# Tuning a nanobody against an XRE family regulator

The target is a bacterial transcriptional regulator of the XRE family, or possibly one domain of it. The binding site is almost entirely helical and mixes charged side chains with hydrophobic and polar ones.

Target sequence: MFGDYFKELRKSKDVTQKQIADAIGKSTMLISGIETGKNGPFTEADLESVSEVLSLSEVEKKQLFIEAAKAKGTLPIHLLDYVIKHDEVFCLLEILAQRKLEGTSLTEIVRYAKEIE

The binder is a 124-residue nanobody, which starts as: QVQLVESGGGLVQAGGSLRLSCAASERISDLFAMGWFRQAPGKEREFVAAIKLALFSKDYADSVKGRFTISRDNNKNTISLQMNSLKPEDTAVYYCAATDIRTDASYEGGYDHWGQGTQVTVSS

Co-folded model of the target and the binder:
Amino acid sequence: MFGDYFKELRKSKDVTQKQIADAIGKSTMLISGIETGKNGPFTEADLESVSEVLSLSEVEKKQLFIEAAKAKGTLPIHLLDYVIKHDEVFCLLEILAQRKLEGTSLTEIVRYAKEIE
Amino acid sequence: QVQLVESGGGLVQAGGSLRLSCAASERISDLFAMGWFRQAPGKEREFVAAIKLALFSKDYADSVKGRFTISRDNNKNTISLQMNSLKPEDTAVYYCAATDIRTDASYEGGYDHWGQGTQVTVSS
């Protein structure tokens, strides 16, 4: 769950709940509620500030945004924007879903996408 | 390219322990996952254990759960595999692997970078 993941991430950086709360202008009770699953995950606006106070690498920040979006049942905003602007991506997603491609096949497609010039 | 170097292999009696280490040439905080695979003679390479570094989660093959523990050391850019209660069936070449792709950590095809392997032999 997002709460357990975020708690582990925060602790790995030796950052307190208070430091997170102060960085986003919220209460420590809100942060505690997020970590226990009582509250939903951070908004993306708050996640920018959270990423800064945690000094996250690019990879760590990307995963934080993904995990927060997944917990809300959606995609990070920049990915939604990309999909909406590109009809070919709708077609690709429909083909992948219709063929019911699984993680191994999807991983090979991701690898192929990285190799295209 | 990430270069991976395994160490810690050797010969041990059944019931004994070994600790494998894998050093990465780049910061492991820049990777999605690192893990261990093994290949016994005449068998296909199989998943042993992995850590999704970016997600702080660990995965183990059923055959090693409770006996093996994967861990990370960001300062040394290493992961380790503590192998306890070793059995002759654990005899294999153990490979360290790494990926920056968000994927199932047990899927060997998701890993782009591989070490040369280290031999573990468990005698009866």
């Amino acid at each position: 769950m997002f709460g357990d993941y975020f708690k582990e991430l925060r602790k790995s950086k030796d950052v307190t709940q208070k430091q997170i709360a102060d960085a986003i202008g919220k209460s420590t009770m809100l942060i505690s509620g997020i970590e226990t699953g009582k509250n939903g995950p951070f908004t993306e606006a708050d996640l920018e500030s959270v990423s800064e106070v945690l000094s996250l690498s690019e990879v760590e920040k990307k995963q934080l945004f993904i995990e927060a979006a997944k917990a809300k049942g959606t995609l990070p905003i920049h990915l939604l924007d990309y999909v909406i602007k590109h009809d070919e991506v709708f077609c690709l997603l429909e083909i992948l879903a219709q063929r019911k491609l699984e993680g191994t096949s999807l991983t090979e497609i991701v690898r192929y996408a990285k190799e295209i010039e | 390219q990430v270069q991976l170097v395994e160490s810690g292999g050797g010969l041990v009696q059944a019931g004994g322990s070994l600790r494998l280490s894998c050093a990465a040439s780049e910061r492991i905080s820049d990777l999605f996952a690192m893990g261990w695979f093994r290949q016994a003679p005449g068998k296909e390479r199989e998943f042993v254990a992995a850590i999704k570094l970016a997600l702080f989660s660990k995965d183990y093959a059923d055959s090693v759960k409770g006996r093996f523990t994967i861990s990370r050391d960001n300062n040394k850019n290493t992961i380790s595999l503590q192998m306890n209660s070793l059995k002759p069936e654990d005899t294999a070449v153990y490979y360290c692997a790494a990926t920056d792709i968000r994927t199932d950590a047990s899927y060997e095809g998701g890993y782009d970078h591989w070490g040369q392997g280290t031999q573990v032999t468990v005698s009866s």

Numbering is sequential along each chain and follows no antibody scheme. The site draws on three stretches of the target: Y5 to K13, S57 to K70 and G103 to K114. The nanobody meets them with its binding loops, CDR1, CDR2 and CDR3. All structures and binding effects here are predicted by computation, not measured in a laboratory.

Each variant is built from, and compared with, the best design so far, called the working design.

## L55R and G109R

The binder's L55, in CDR2, rests against target Y5 and E67, while G109, in CDR3, makes a backbone hydrogen bond to target R111. Changing both to arginine is predicted to improve binding, and this becomes the working design.

R55 leaves Y5, lies against target Q63 and forms a salt bridge with E67, which the binder's R102 stops pairing with. R109 keeps the backbone bond and adds a salt bridge to target E108. Both arginines find acidic partners, so either could explain the gain.

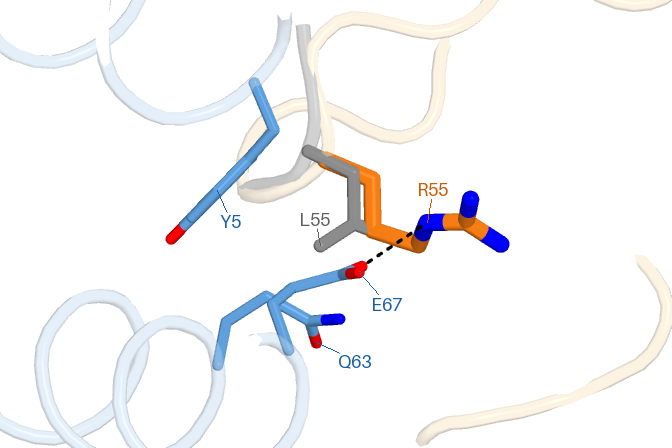
L55R beside target Y5, Q63 and E67, with the old side chain gray, the new one orange and target residues blue. These views use one predicted model apiece and draw its polar contacts as dashes; some don't hold up in repeat predictions, and the text doesn't count them.

## D100G and D112S

These CDR3 aspartates pair with positive charges on the target, D100 with K114 and D112 with R111 and K114. With glycine and serine in their places, the modelled interface deteriorates, and the variant is dropped.

Neither replacement holds a steady contact. This basic patch probably needs an acidic partner.

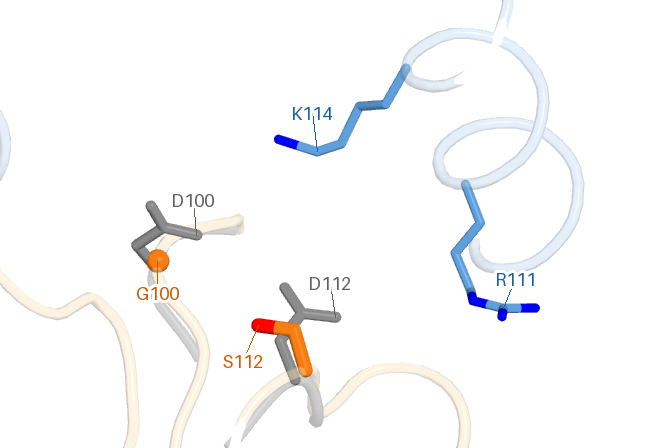
D112S and D100G with target R111 and K114.

## D100N and R102G

Here asparagine replaces D100, the partner of target K114. Glycine replaces R102, which lies along target K62 and I66 and hydrogen-bonds to Q63. Predicted binding is about the same, so the working design stands.

N100 only grazes target V59, and G102 has no lasting contact. Apparently neither old side chain contributes much overall, although opposing effects could be cancelling.

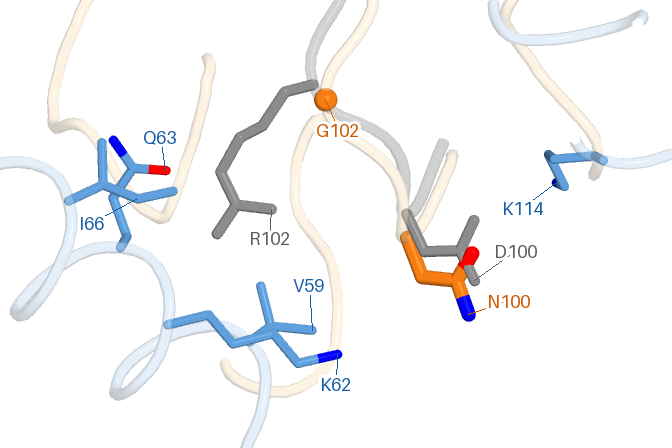
R102G and D100N with target V59, K62, Q63, I66 and K114.

## R102F and D104L

Phenylalanine now replaces R102 beside target K62, Q63 and I66. Further along CDR3, leucine replaces D104, which only brushes target G103 and T107. The modelled interface improves, and both mutations are carried forward.

F102 settles against Q63 and I66, and L104 against G103. Hydrophobic groups are cheaper to bury than charges, and a helical glycine leaves room for a neighbour to approach. Either effect may account for the result.

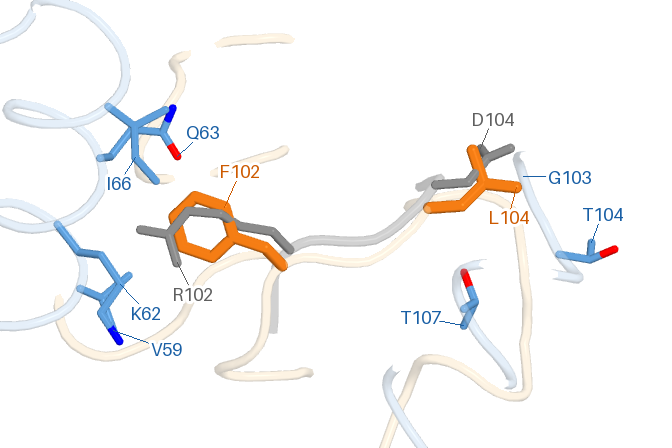
R102F and D104L with target V59, K62, Q63, I66, G103, T104 and T107.

## R109G

The binder's R109 lies against target E108 and R111, forming a salt bridge with the glutamate. Returning it to glycine is predicted to impair binding, so arginine stays.

Only the backbone bond to R111 survives. This single mutation isolates position 109, where packing and charge pairing seem to outweigh any repulsion from R111.

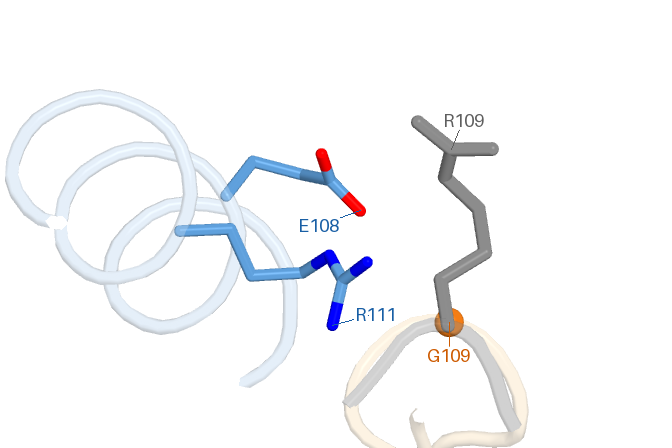
R109G with target E108 and R111.

## A54P and R109K

In CDR2, A54 touches target Q63 and becomes proline, while R109, paired with target E108, becomes lysine. The modelled interface deteriorates sharply, and neither mutation is kept.

P54 contacts target V59 as well as Q63, but K109 retains only the backbone bond to R111. Lysine may be a poor stand-in for arginine's broad, flat tip, or proline may strain CDR2. The variant cannot separate these possibilities.

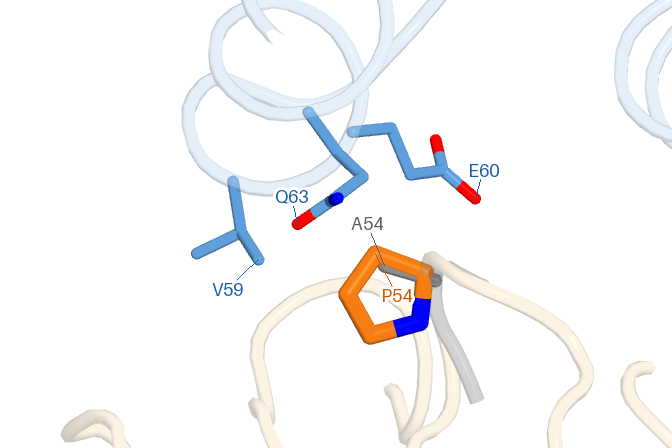
A54P with target V59, E60 and Q63.

## A105G

A105, in CDR3, has no stable contact with the target. Trimming it to glycine leaves predicted binding essentially unchanged, and the working design keeps alanine.

Glycine finds no partner either, and the binder's F102 loses touch with target Q63 at no evident cost. The methyl group seems to matter little.

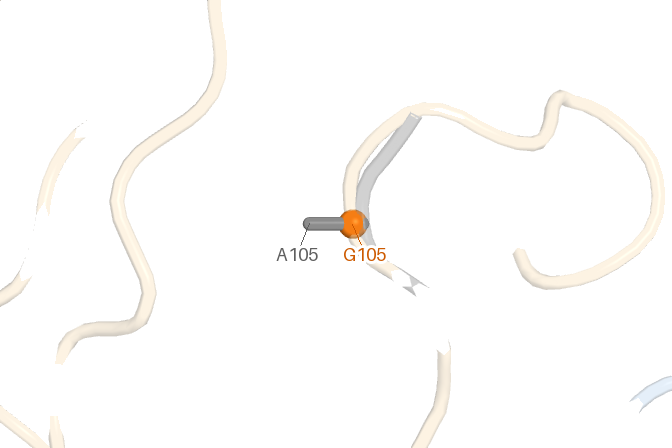
A105G, with no target residue close enough to be drawn.

## F32L and L104V

F32, in CDR1, skims target V59 and Q63, and L104 sits against target G103. Swapping them for leucine and valine, respectively, makes little difference to the modelled interface, and the variant is set aside.

L32 rests on V59, and V104 still covers G103. Both positions appear to tolerate a smaller hydrophobic side chain, at least in combination.

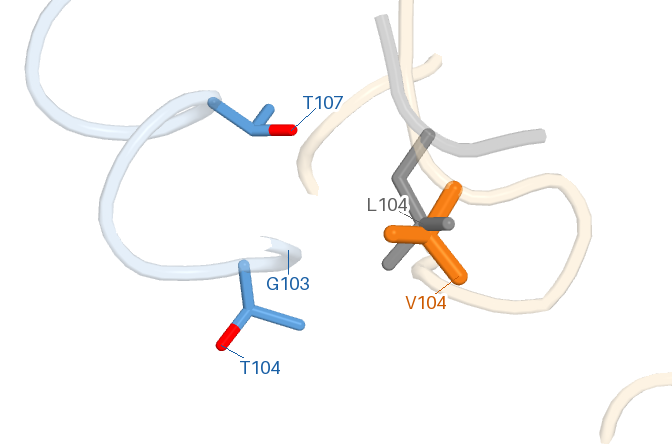
L104V with target G103, T104 and T107.

## I101L

The CDR3 residue I101 leans on target K114. Its isomer leucine is predicted to improve binding and joins the working design.

L101 touches the same lysine, and the new contacts come from its neighbours: F102 with target V59, T103 with target V110, and L104 with target T104. Moving the side chain's branch away from the backbone may let the loop fit more closely.

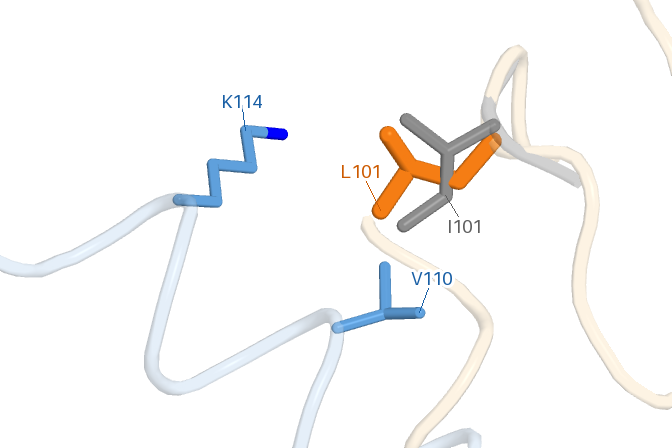
I101L with target V110 and K114.

## R55L

The binder's R55 touches target Q63 and pairs with E67, but also sits near the positive K70. With the original leucine restored, predicted binding holds about level, and R55 remains in place.

L55 lies against target Y5, Q63 and E67. That packing, with relief from K70, may offset the lost salt bridge. It also suggests that the first variant's gain came mainly from G109R.

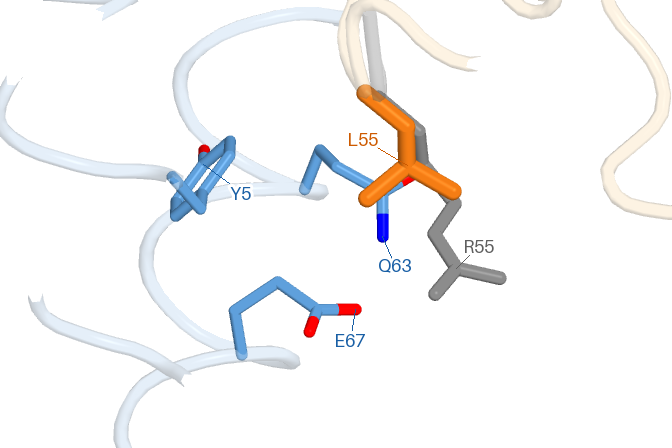
R55L with target Y5, Q63 and E67.

## L104H and R109E

L104 covers target G103 and T104 and makes a backbone hydrogen bond to T107, while R109 pairs with target E108. Substituting histidine and glutamate, respectively, is predicted to impair binding severely. The working design is unchanged.

H104 makes no steady contact. E109 keeps the backbone bond to R111 and touches T104, but puts a negative charge beside E108, which also loses its hydrogen bond with the binder's Y107. Repulsion and lost packing are both plausible causes.

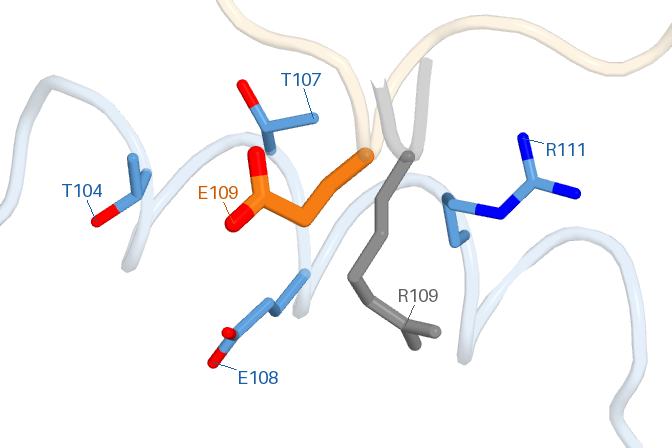
R109E with target T104, T107, E108 and R111.

## R109G alongside L101

Glycine again replaces R109, which still lies against target E108 and R111 now that the binder carries L101. The modelled interface deteriorates greatly, and arginine is retained.

As before, position 109 is left with just its backbone bond. This time F102 also loses target V59 and L104 loses target T104, contacts that arrived with I101L. The arginine may help hold the loop in that closer fit.

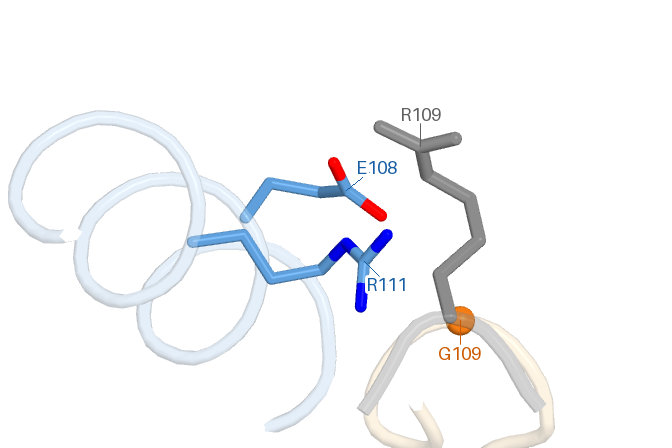
R109G with target E108 and R111.

## F56K and D100M

F56, in CDR2, nestles among target Y5, E8, L9 and S12, whereas D100 now only grazes target V59. Lysine at 56 with methionine at 100 is predicted to impair binding drastically, and the pair is discarded.

The nanobody can no longer be placed reliably on the target, so there are no new contacts to interpret. Putting a charge where an aromatic ring was packed is the likelier cause, but D100M cannot be excluded.

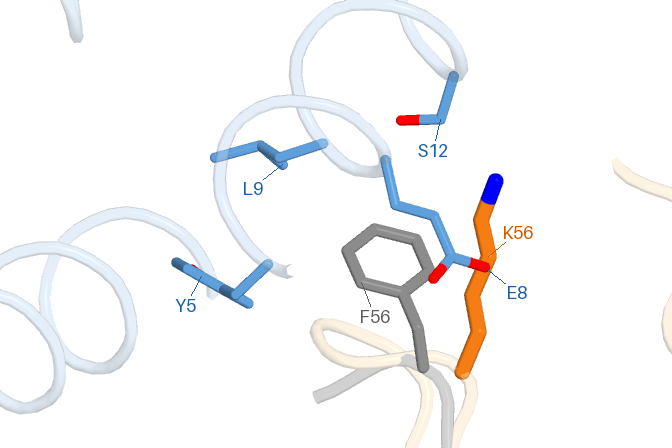
F56K with target Y5, E8, L9 and S12, shown with the variant laid onto the earlier design's pose.

## F102A and D112E

F102 spans target V59, K62, Q63 and I66, and D112 forms a salt bridge with target K114. When they become alanine and glutamate, the modelled interface deteriorates, so neither is adopted.

E112 preserves the salt bridge, but A102 falls out of contact, and the binder's T103 and L104 lose some of their hold. The missing ring is the more probable explanation, though it is not tested alone.

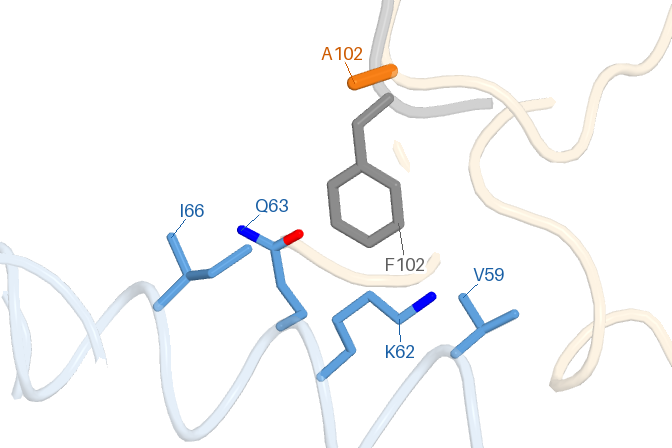
F102A with target V59, K62, Q63 and I66.

## D30E

D30, in CDR1, makes only glancing contact with target S57 and V59. Lengthening it to glutamate has no clear effect on predicted binding, and the mutation is not kept.

E30 brushes the same residues just as lightly, as might be expected at the rim of an interface.

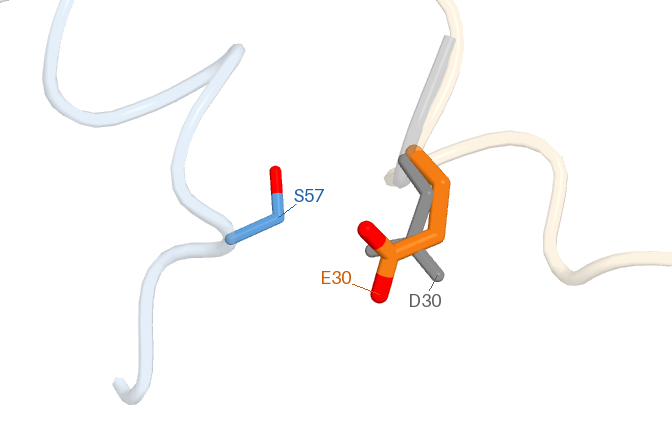
D30E with target S57.

## The final design: L55R, I101L, R102F, D104L and G109R

The best design overall is: QVQLVESGGGLVQAGGSLRLSCAASERISDLFAMGWFRQAPGKEREFVAAIKLARFSKDYADSVKGRFTISRDNNKNTISLQMNSLKPEDTAVYYCAATDLFTLASYERGYDHWGQGTQVTVSS

It is predicted to bind far better than the starting nanobody, and its interface is modelled with confidence.

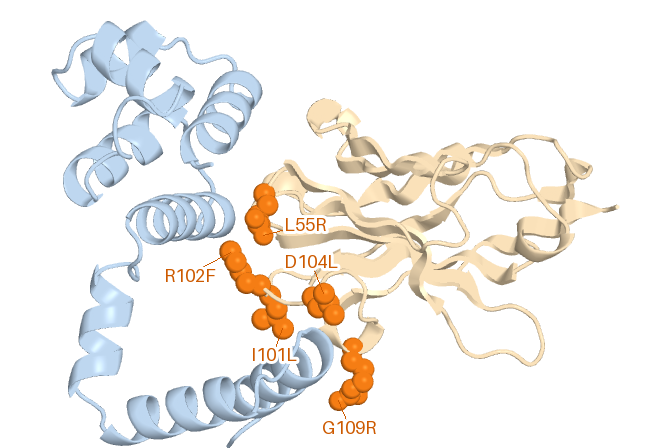
The final complex, with the target pale blue, the binder pale orange and side chains that differ from the start as orange spheres.

## What this target wants from a binder

The predictions favor a CDR3 that combines hydrophobic packing with well-placed charges. The clearest evidence is for arginine at binder position 109, facing target E108, and leucine over isoleucine at 101, against target K114. Paired mutations support phenylalanine at 102 across target V59 to I66, leucine or valine at 104 over target G103, and an acidic residue at 112 near K114.

In CDR2, the predictions favor keeping F56 against target Y5 and L9, though that evidence also comes from a pair. Position 55 accepts arginine or leucine, and conservative changes at 30, 32 and 105 matter little. The binder's S29, T103 and Y107 also contact the target, but their preferences are untested.

The plainest thing to avoid is losing R109. Variants that remove both acids at 100 and 112 also fare worse in the models, as do those carrying P54, K56, A102 or H104, although each of these comes with a second mutation that may share the blame.